Designing a minibinder for a Pararhizobium response regulator

The target is a response regulator from an unclassified Pararhizobium, possibly just one domain of the protein: MSALNTPATFQSVLVLEDNFLIALEAEYILTSLGVETVHIASTIDEAMVIVDQHGLDFALLDVQLGNDNSFAFAALLKERGIPFGFCSGYGDGVSAPAALGNVPKISKPFDQQSFANALESIRDGA

Its binding site combines a helix bearing both hydrophobic and acidic side chains with several neighboring loops. The starting binder has 72 residues in three helices: QRNFEEILAGMNAEELEEFMEEQREVLREQVELKRQQLGGEGVEAYEERMEKLLEMLFERFLEERRRRRRSQ

Here is the predicted structure of the unmutated complex.
């Protein structure tokens, strides 16, 4: 039983996605949900720079990045206490390792409600 | 954030045309997947949104190139 949740905006969010149109779609949705700054990285190296330079409230990680996946990077975020979730394409058969825990998952093609649910999950998971 | 805008701004005209065609192919794939998920309902609205995002991507490229030229 709590007061109505004031909209706590996420200030700084990372999107790790190697396709520019899909990254732009994610940015559009996140901004429409009140995120102040969306950082886009198309590679894990770029994402590491962003993590080192900014305090991130949340990271959305594409599971498949060319011939690699984002699981090792997710483990690093977990060690640093940065909340994260995954997005995956239709038909991706790769399951996240159990050690990463139960984190939000968003399917492509995107819809706004899935993003809203993921953000609420992170916000409420205290 | 620097790499996204730097990659876009570093393209010559031929690279940009190829890049935009690659994004159109991605758009077509996402629309087809949406059609499979929804059975055809609402796909036109989704496609229209993705088309607008593609236009915005191209506009961001043009604006970044103008800003780089002014900064030189």
């Amino acid at each position: 039983m709590s007061a109505l949740n004031t909209p706590a905006t996420f200030q700084s969010v990372l999107v790790l996605e190697d396709n520019f149109l899909i990254a732009l779609e994610a940015e559009y949705i996140l901004t429409s949900l009140g995120v102040e700054t969306v950082h886009i990285a198309s590679t894990i190296d770029e994402a590491m720079v962003i993590v080192d330079q900014h305090g991130l409230d949340f990271a959305l990680l594409d599971v498949q990045l060319g011939n690699d996946n984002s699981f090792a990077f997710a483990a690093l975020l977990k060690e640093r206490g940065i909340p994260f979730g995954f997005c995956s394409g239709y038909g991706d058969g790769v399951s996240a390792p159990a050690a990463l825990g139960n984190v939000p998952k968003i399917s492509k093609p995107f819809d706004q409600q899935s993003f809203a649910n993921a953000l609420e999950s992170i916000r409420d998971g205290a | 954030q620097r790499n996204f805008e730097e990659i876009l701004a570093g393209m010559n005209a031929e690279e940009l045309e190829e890049f935009m065609e690659e994004q159109r192919e991605v758009l077509r794939e996402q629309v087809e997947l949406k059609r499979q998920q929804l059975g055809g309902e609402g796909v036109e609205a989704y496609e229209e949104r993705m088309e607008k995002l593609l236009e915005m991507l191209f506009e961001r490229f043009l604006e970044e190139r103008r800003r780089r030229r002014r900064s030189q």

All structures and binding effects described here come from computation, with no experimental measurement. Mutations are always in the binder, and each mutant is built from and compared with the best design so far.

Problem: What do F4H and Q37R do to the starting design?

Solution: Predicted binding is essentially unchanged. In binder helix 1, histidine rests against target F20 as phenylalanine did. In helix 2, arginine turns a glancing contact with target P109 into a hydrogen bond to its backbone, without a net benefit. Neither mutation is kept.

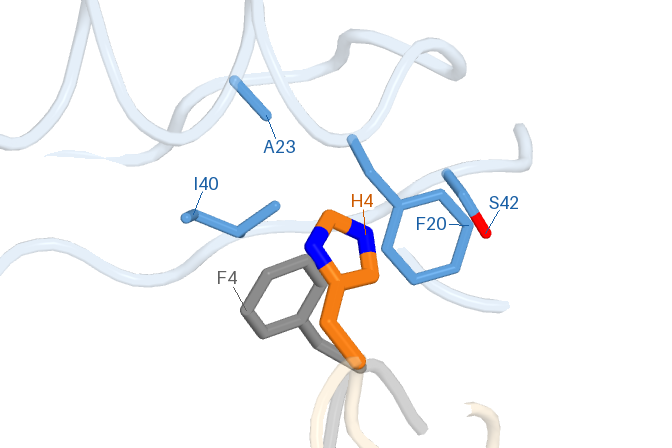
F4H is shown with the old side chain gray, the new one orange, and target F20, A23, I40 and S42 blue. Dashes in these pictures mark polar contacts in a single prediction; the text counts only contacts that most of the models share.

Problem: How does F4H fare when paired with F19Y?

Solution: Again there is no clear predicted change, and the starting design stays. Binder H4 still meets target F20, while tyrosine at position 19 in helix 2 only grazes that ring, which phenylalanine lay against. Binder L33 also loses contact with target Y90.

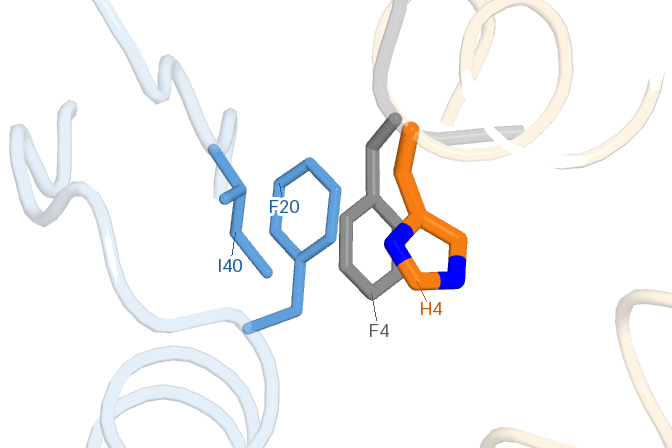
F4H appears beside target F20 and I40.

Problem: What follows from L8M with R49E?

Solution: The prediction stays level, so neither is adopted. Position 8 in binder helix 1 has no steady target contact either way. In helix 3, glutamate gives up arginine's salt bridge to target E25 and its contact with target Y28. The bridge seems dispensable here, though a new contact between binder L57 and target L24 may compensate.

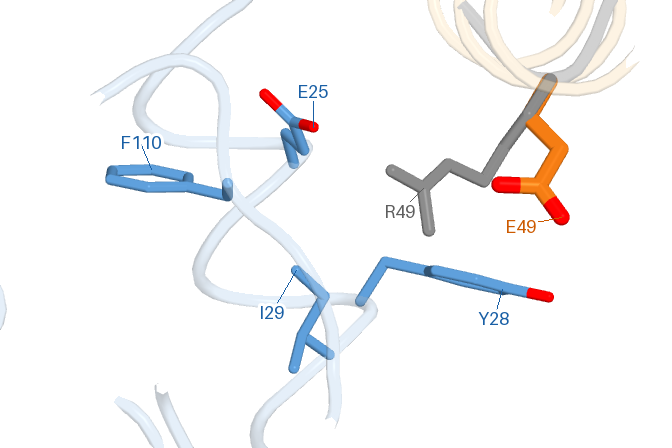
R49E is drawn with target E25, Y28, I29 and F110.

Problem: How does the binder respond to L8V and Q30K?

Solution: The predicted loss is large, and the mutant is dropped. Binder Q30 in helix 2 originally lies against target I22, whereas binder L8 makes no lasting target contact. The mutant cannot be placed reliably, so explanations are tentative: lysine may bring charge too near a hydrophobic surface, or valine may destabilize helix 1.

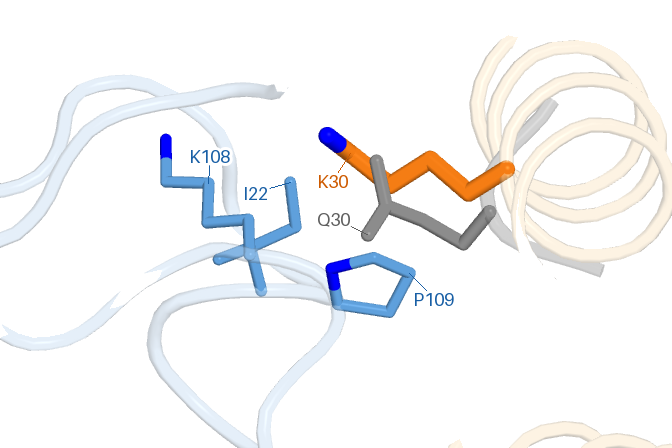
Q30K is overlaid on the earlier design's pose, near target I22, K108 and P109.

Problem: What is the effect of N3A together with K34L?

Solution: A large predicted loss rules this pair out. In the binder's opening loop, alanine forfeits a hydrogen bond to target E46. In helix 2, lysine had touched target P109 and hydrogen-bonded to the backbone of target F110; leucine meets target Y90 instead. The binder shifts, and its V26 leaves target N19 and I22. That rearrangement may matter more than either missing bond.

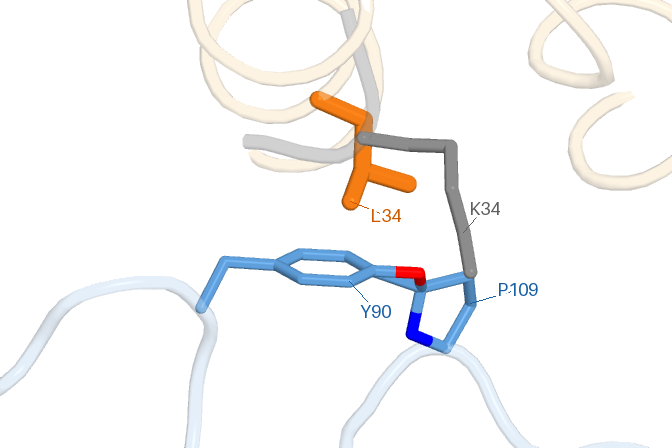
K34L is shown near target Y90 and P109, with the old binder superimposed on the mutant's pose.

Problem: What happens with L33A and K34A, neighbors in helix 2?

Solution: They bring a predicted loss and are discarded. Binder L33 had nestled against target Y90 and P109, and alanine reaches neither. Binder A34 only brushes target P109 and cannot supply lysine's hydrogen bond to target F110. Shortening both side chains probably leaves these loops poorly covered, though their shares are not separated.

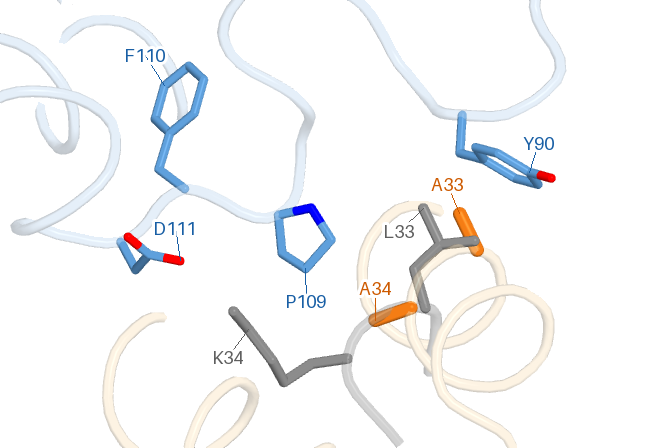
L33A and K34A face target Y90, P109, F110 and D111.

Problem: How do Q23Y and L54Q affect the design?

Solution: Predicted binding suffers a large loss, so the starting design remains. In helix 2, tyrosine trades glutamine's hydrogen bond to the backbone of target L21 for packing against target F20 and L21. In helix 3, glutamine scarcely reaches target L21, which leucine had covered. Both the missing bond and added polarity beside a hydrophobic residue could contribute.

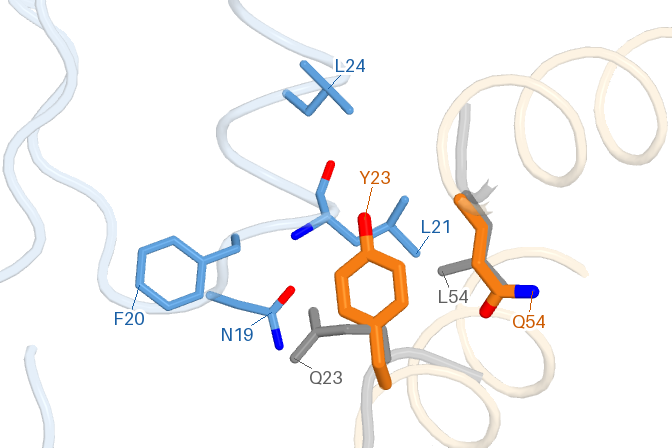
Q23Y and L54Q are seen with target N19, F20, L21 and L24.

Problem: What comes of combining F4H with K52M?

Solution: The result is a predicted gain, and this mutant becomes the best design so far. Binder H4 keeps target F20 and adds target I40. In helix 3, methionine settles against target Y28, where lysine had no steady contact. A flexible nonpolar side chain suits an aromatic face, and the earlier F4H pairs were neutral, so K52M is the likelier contributor, although it is not tested alone.

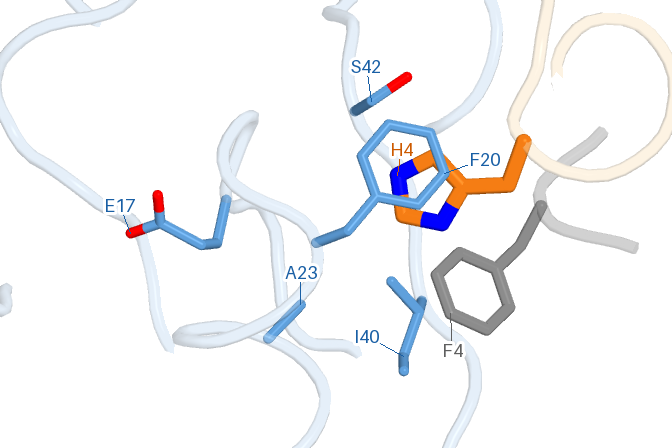
F4H is pictured among target E17, F20, A23, I40 and S42.

Problem: With H4 and M52 now in the binder, what do N3S and F19Y do?

Solution: They make little predicted difference and are left behind. Serine, like asparagine in this design, only skims target E46. Tyrosine again loosens contact with target F20. Binder I7 also leaves that ring and binder Q23 loses its bond to target L21, perhaps offset by binder L54 closing onto the same leucine.

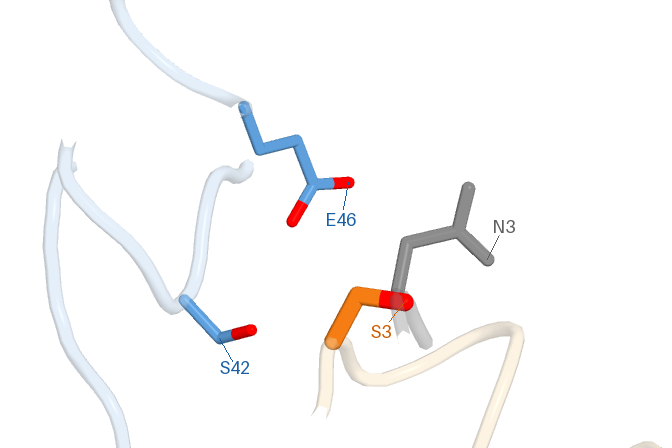
N3S is shown next to target S42 and E46.

Problem: How does a mutant carrying L33M and R49W compare?

Solution: It shows a large predicted loss and is rejected. The binder docks differently, with methionine losing leucine's contacts to target Y90 and P109. Tryptophan abandons arginine's partners, target E25 and Y28, for target I22, Y90, K108, P109 and F110. The bulky ring may favor another orientation, but its new contacts do not make a better interface.

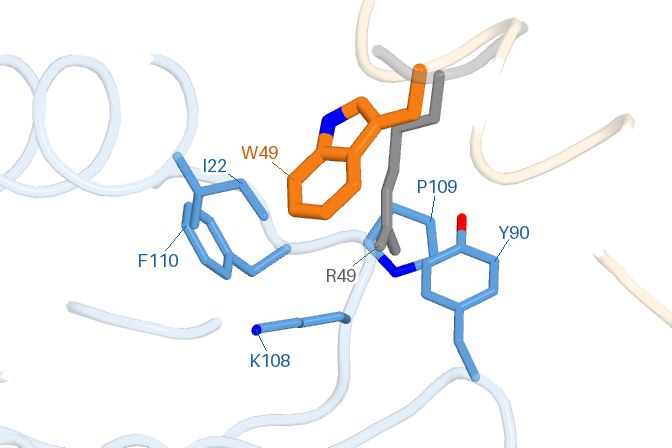
R49W appears with target I22, Y90, K108, P109 and F110, with the old binder overlaid on the mutant's pose.

Problem: What do V43A and E63I, both in helix 3, change?

Solution: Predicted binding holds steady, and neither is retained. These positions make no sustained target contact before or after mutation, which plausibly explains their tolerance of different size and charge.

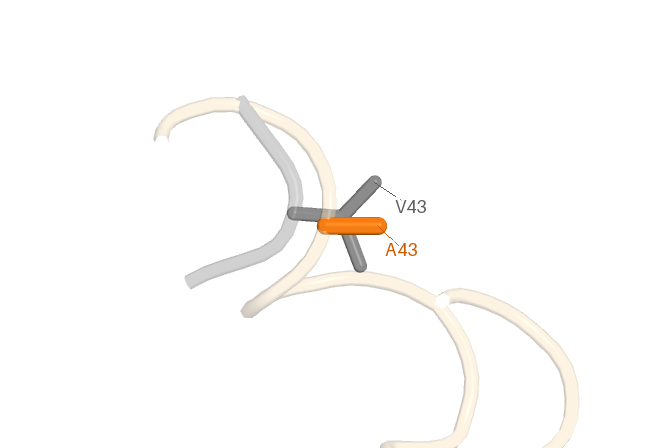
V43A is shown with no target residue near enough to draw.

Problem: What results from N3D and L27I?

Solution: There is a predicted loss, so the pair is set aside. Aspartate loses asparagine's faint contact with target E46, possibly through repulsion between the two acids. In helix 2, isoleucine touches target L21 as leucine did, though its different branching may alter the fit. Binder Y46 also loses a hydrogen bond to target E25. Neither mutation can be singled out.

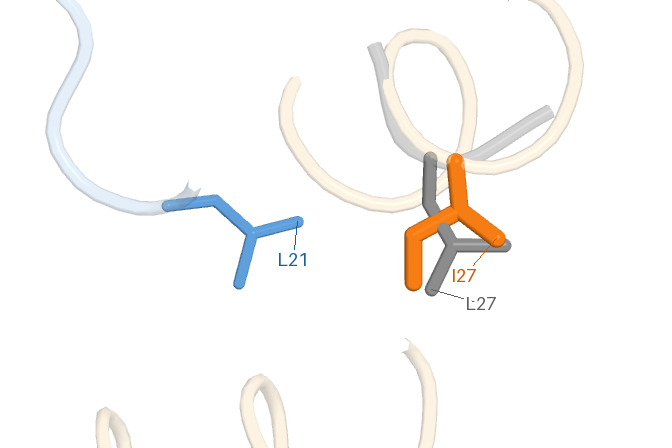
L27I is drawn beside target L21.

Problem: How do F19I and R60Y perform together?

Solution: They give a predicted gain and join H4 and M52 in the best design so far. Local contacts do not explain it: isoleucine touches target F20 less than phenylalanine did, and tyrosine in helix 3 surrenders arginine's salt bridge to target E27 without finding another partner. The benefit may be indirect, since binder H4 gains hydrogen bonds to target D18 and S42, and binder L54 now presses against target L21.

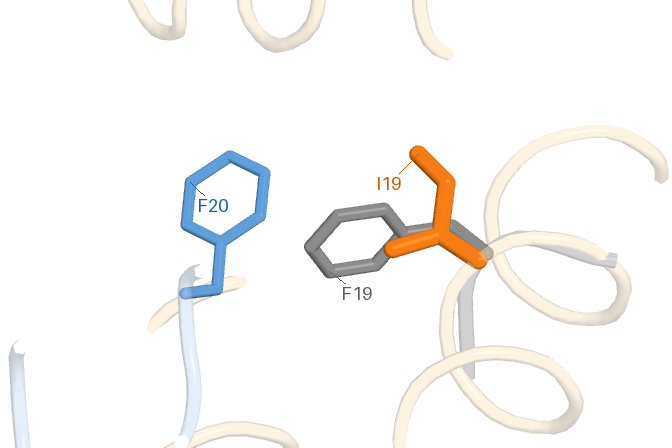
F19I is pictured with target F20.

Problem: What happens when M50D and F61D enter helix 3?

Solution: A large loss is predicted, and both are discarded. Binder M50 had lain against target L21 and E25, and binder F61 against target F20. No dependable pose emerges for the mutant. Aspartate is probably costly to bury against these hydrophobic residues, and at position 50 it could also repel target E25.

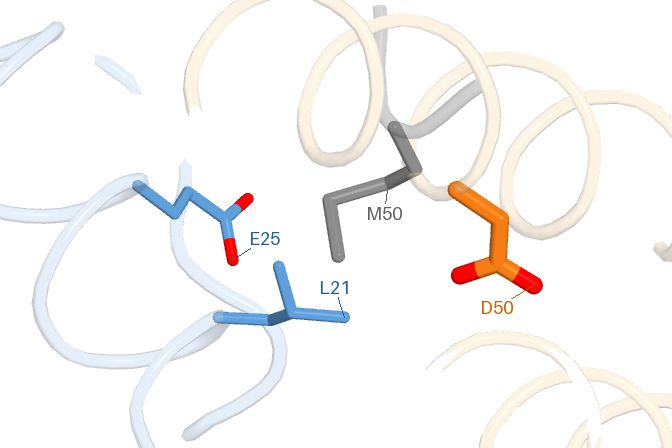
M50D is shown with target L21 and E25.

Problem: What is the outcome of L27Q with M50W?

Solution: This pair incurs a large predicted loss and is not kept. Binder position 27 only grazes target L21 before and after, while tryptophan retains methionine's partners, target L21 and E25. However, binder Y46 loses its hydrogen bond to target E25, and binder K34 swaps its bond to target F110 for a salt bridge with target D111. Tryptophan may crowd the interface, or glutamine may disturb packing between the binder's helices.

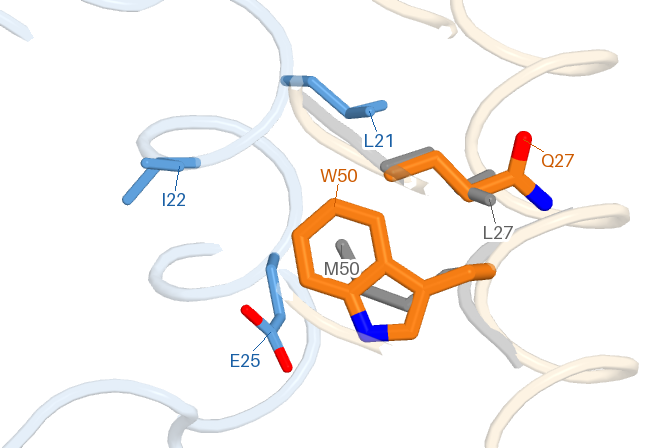
M50W and L27Q appear near target L21, I22 and E25.

Problem: How does the design respond to E18V and K34A?

Solution: No appreciable change is predicted, and the best design so far stands. Position 18 in helix 2 stays off the interface. Alanine loses lysine's hydrogen bond to the backbone of target F110 and most contact with target P109, but binder R49 takes over bonding to that backbone. This hints that L33A mattered more in the earlier double-alanine mutant, although the background differs.

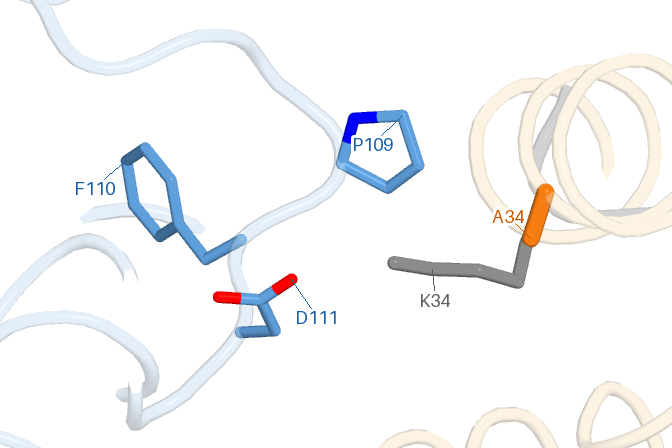
K34A is seen alongside target P109, F110 and D111.

Problem: What do N3G and the reversion H4F do?

Solution: The predicted effect is neutral, so neither is carried forward. Binder position 3 remains marginal. Phenylalanine loses histidine's hydrogen bond to the backbone of target D18 but spreads over more surface, including target N19, A23 and I40, while its own backbone bonds to target S42 and E46. Broader packing may balance the missing polar contact.

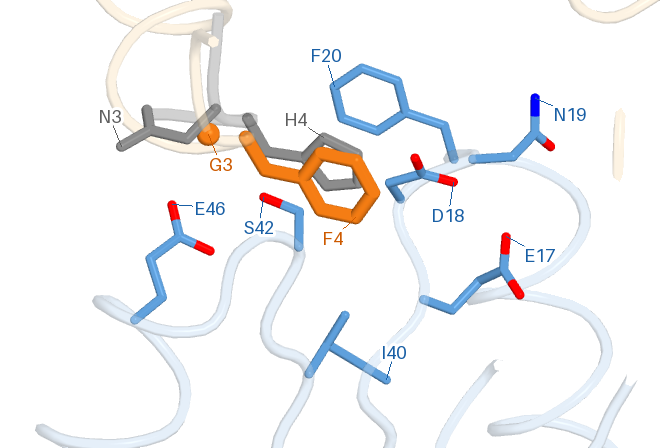
H4F and N3G are drawn with target D18, N19, F20, I40, S42 and E46.

Problem: What follows from L53Y and F61I in helix 3?

Solution: The prediction is a large loss, and the mutant is dropped. Tyrosine keeps leucine's contacts with target L24, E25 and Y28, but isoleucine fails to reach target F20 as phenylalanine did. Binder H4 loses both its hydrogen bonds, and binder R49 leaves target Y28. Extra bulk at position 53, the missing ring at 61, or both may unsettle the fit.

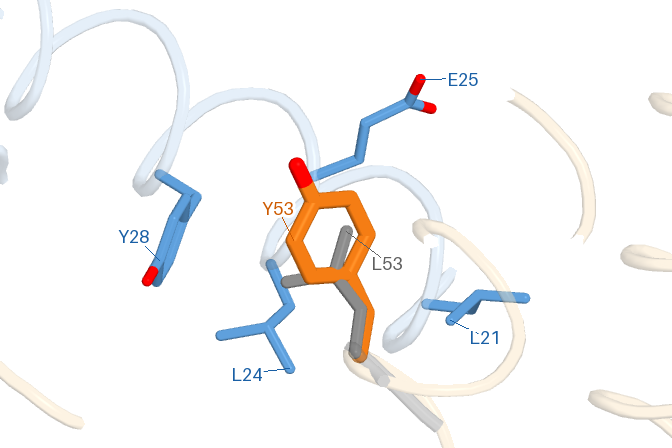
L53Y is shown among target L21, L24, E25 and Y28.

The best design overall carries F4H, F19I, K52M and R60Y, with a confidently modelled interface and a large predicted gain over the start: QRNHEEILAGMNAEELEEIMEEQREVLREQVELKRQQLGGEGVEAYEERMEMLLEMLFEYFLEERRRRRRSQ

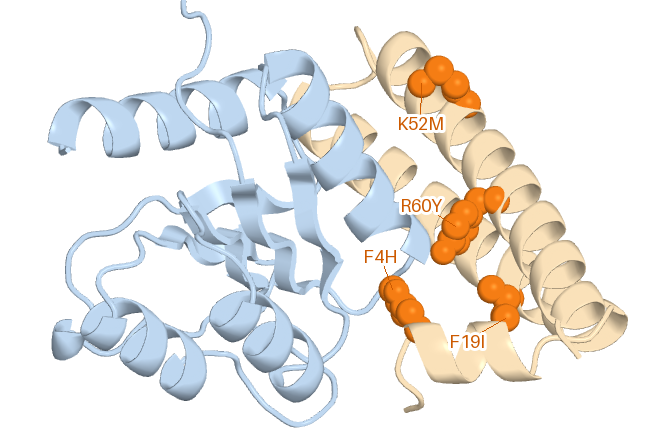
The whole final complex is shown with the target pale blue, the binder pale orange and side chains that differ from the start as orange spheres.

The predictions favor a binder that covers the target helix from F20 to Y28 with well-fitted nonpolar side chains. Binder I7, L57 and F61 surround target F20; binder M50, L54 and L57 cover target L21; and binder M52 and L53 meet target Y28. Binder V26 and Q30 lie against target I22, while leucine at binder position 33 spans target Y90 and P109. Polar contacts complete the fit, with binder Q23 hydrogen-bonding to target N19 and the L21 backbone, and binder Y46 to target E25. Binder position 4 accepts either histidine or phenylalanine.

The salt bridges from binder R49 and R60 and the hydrogen bond from binder K34 appear dispensable in the settings tried. Because mutations come in pairs, individual blame remains uncertain, but the predictions favor avoiding charge at binder positions 30, 50 and 61, a polar replacement at 54, the removal of L33 or F61, and bulky aromatic rings at 23, 49, 50 and 53.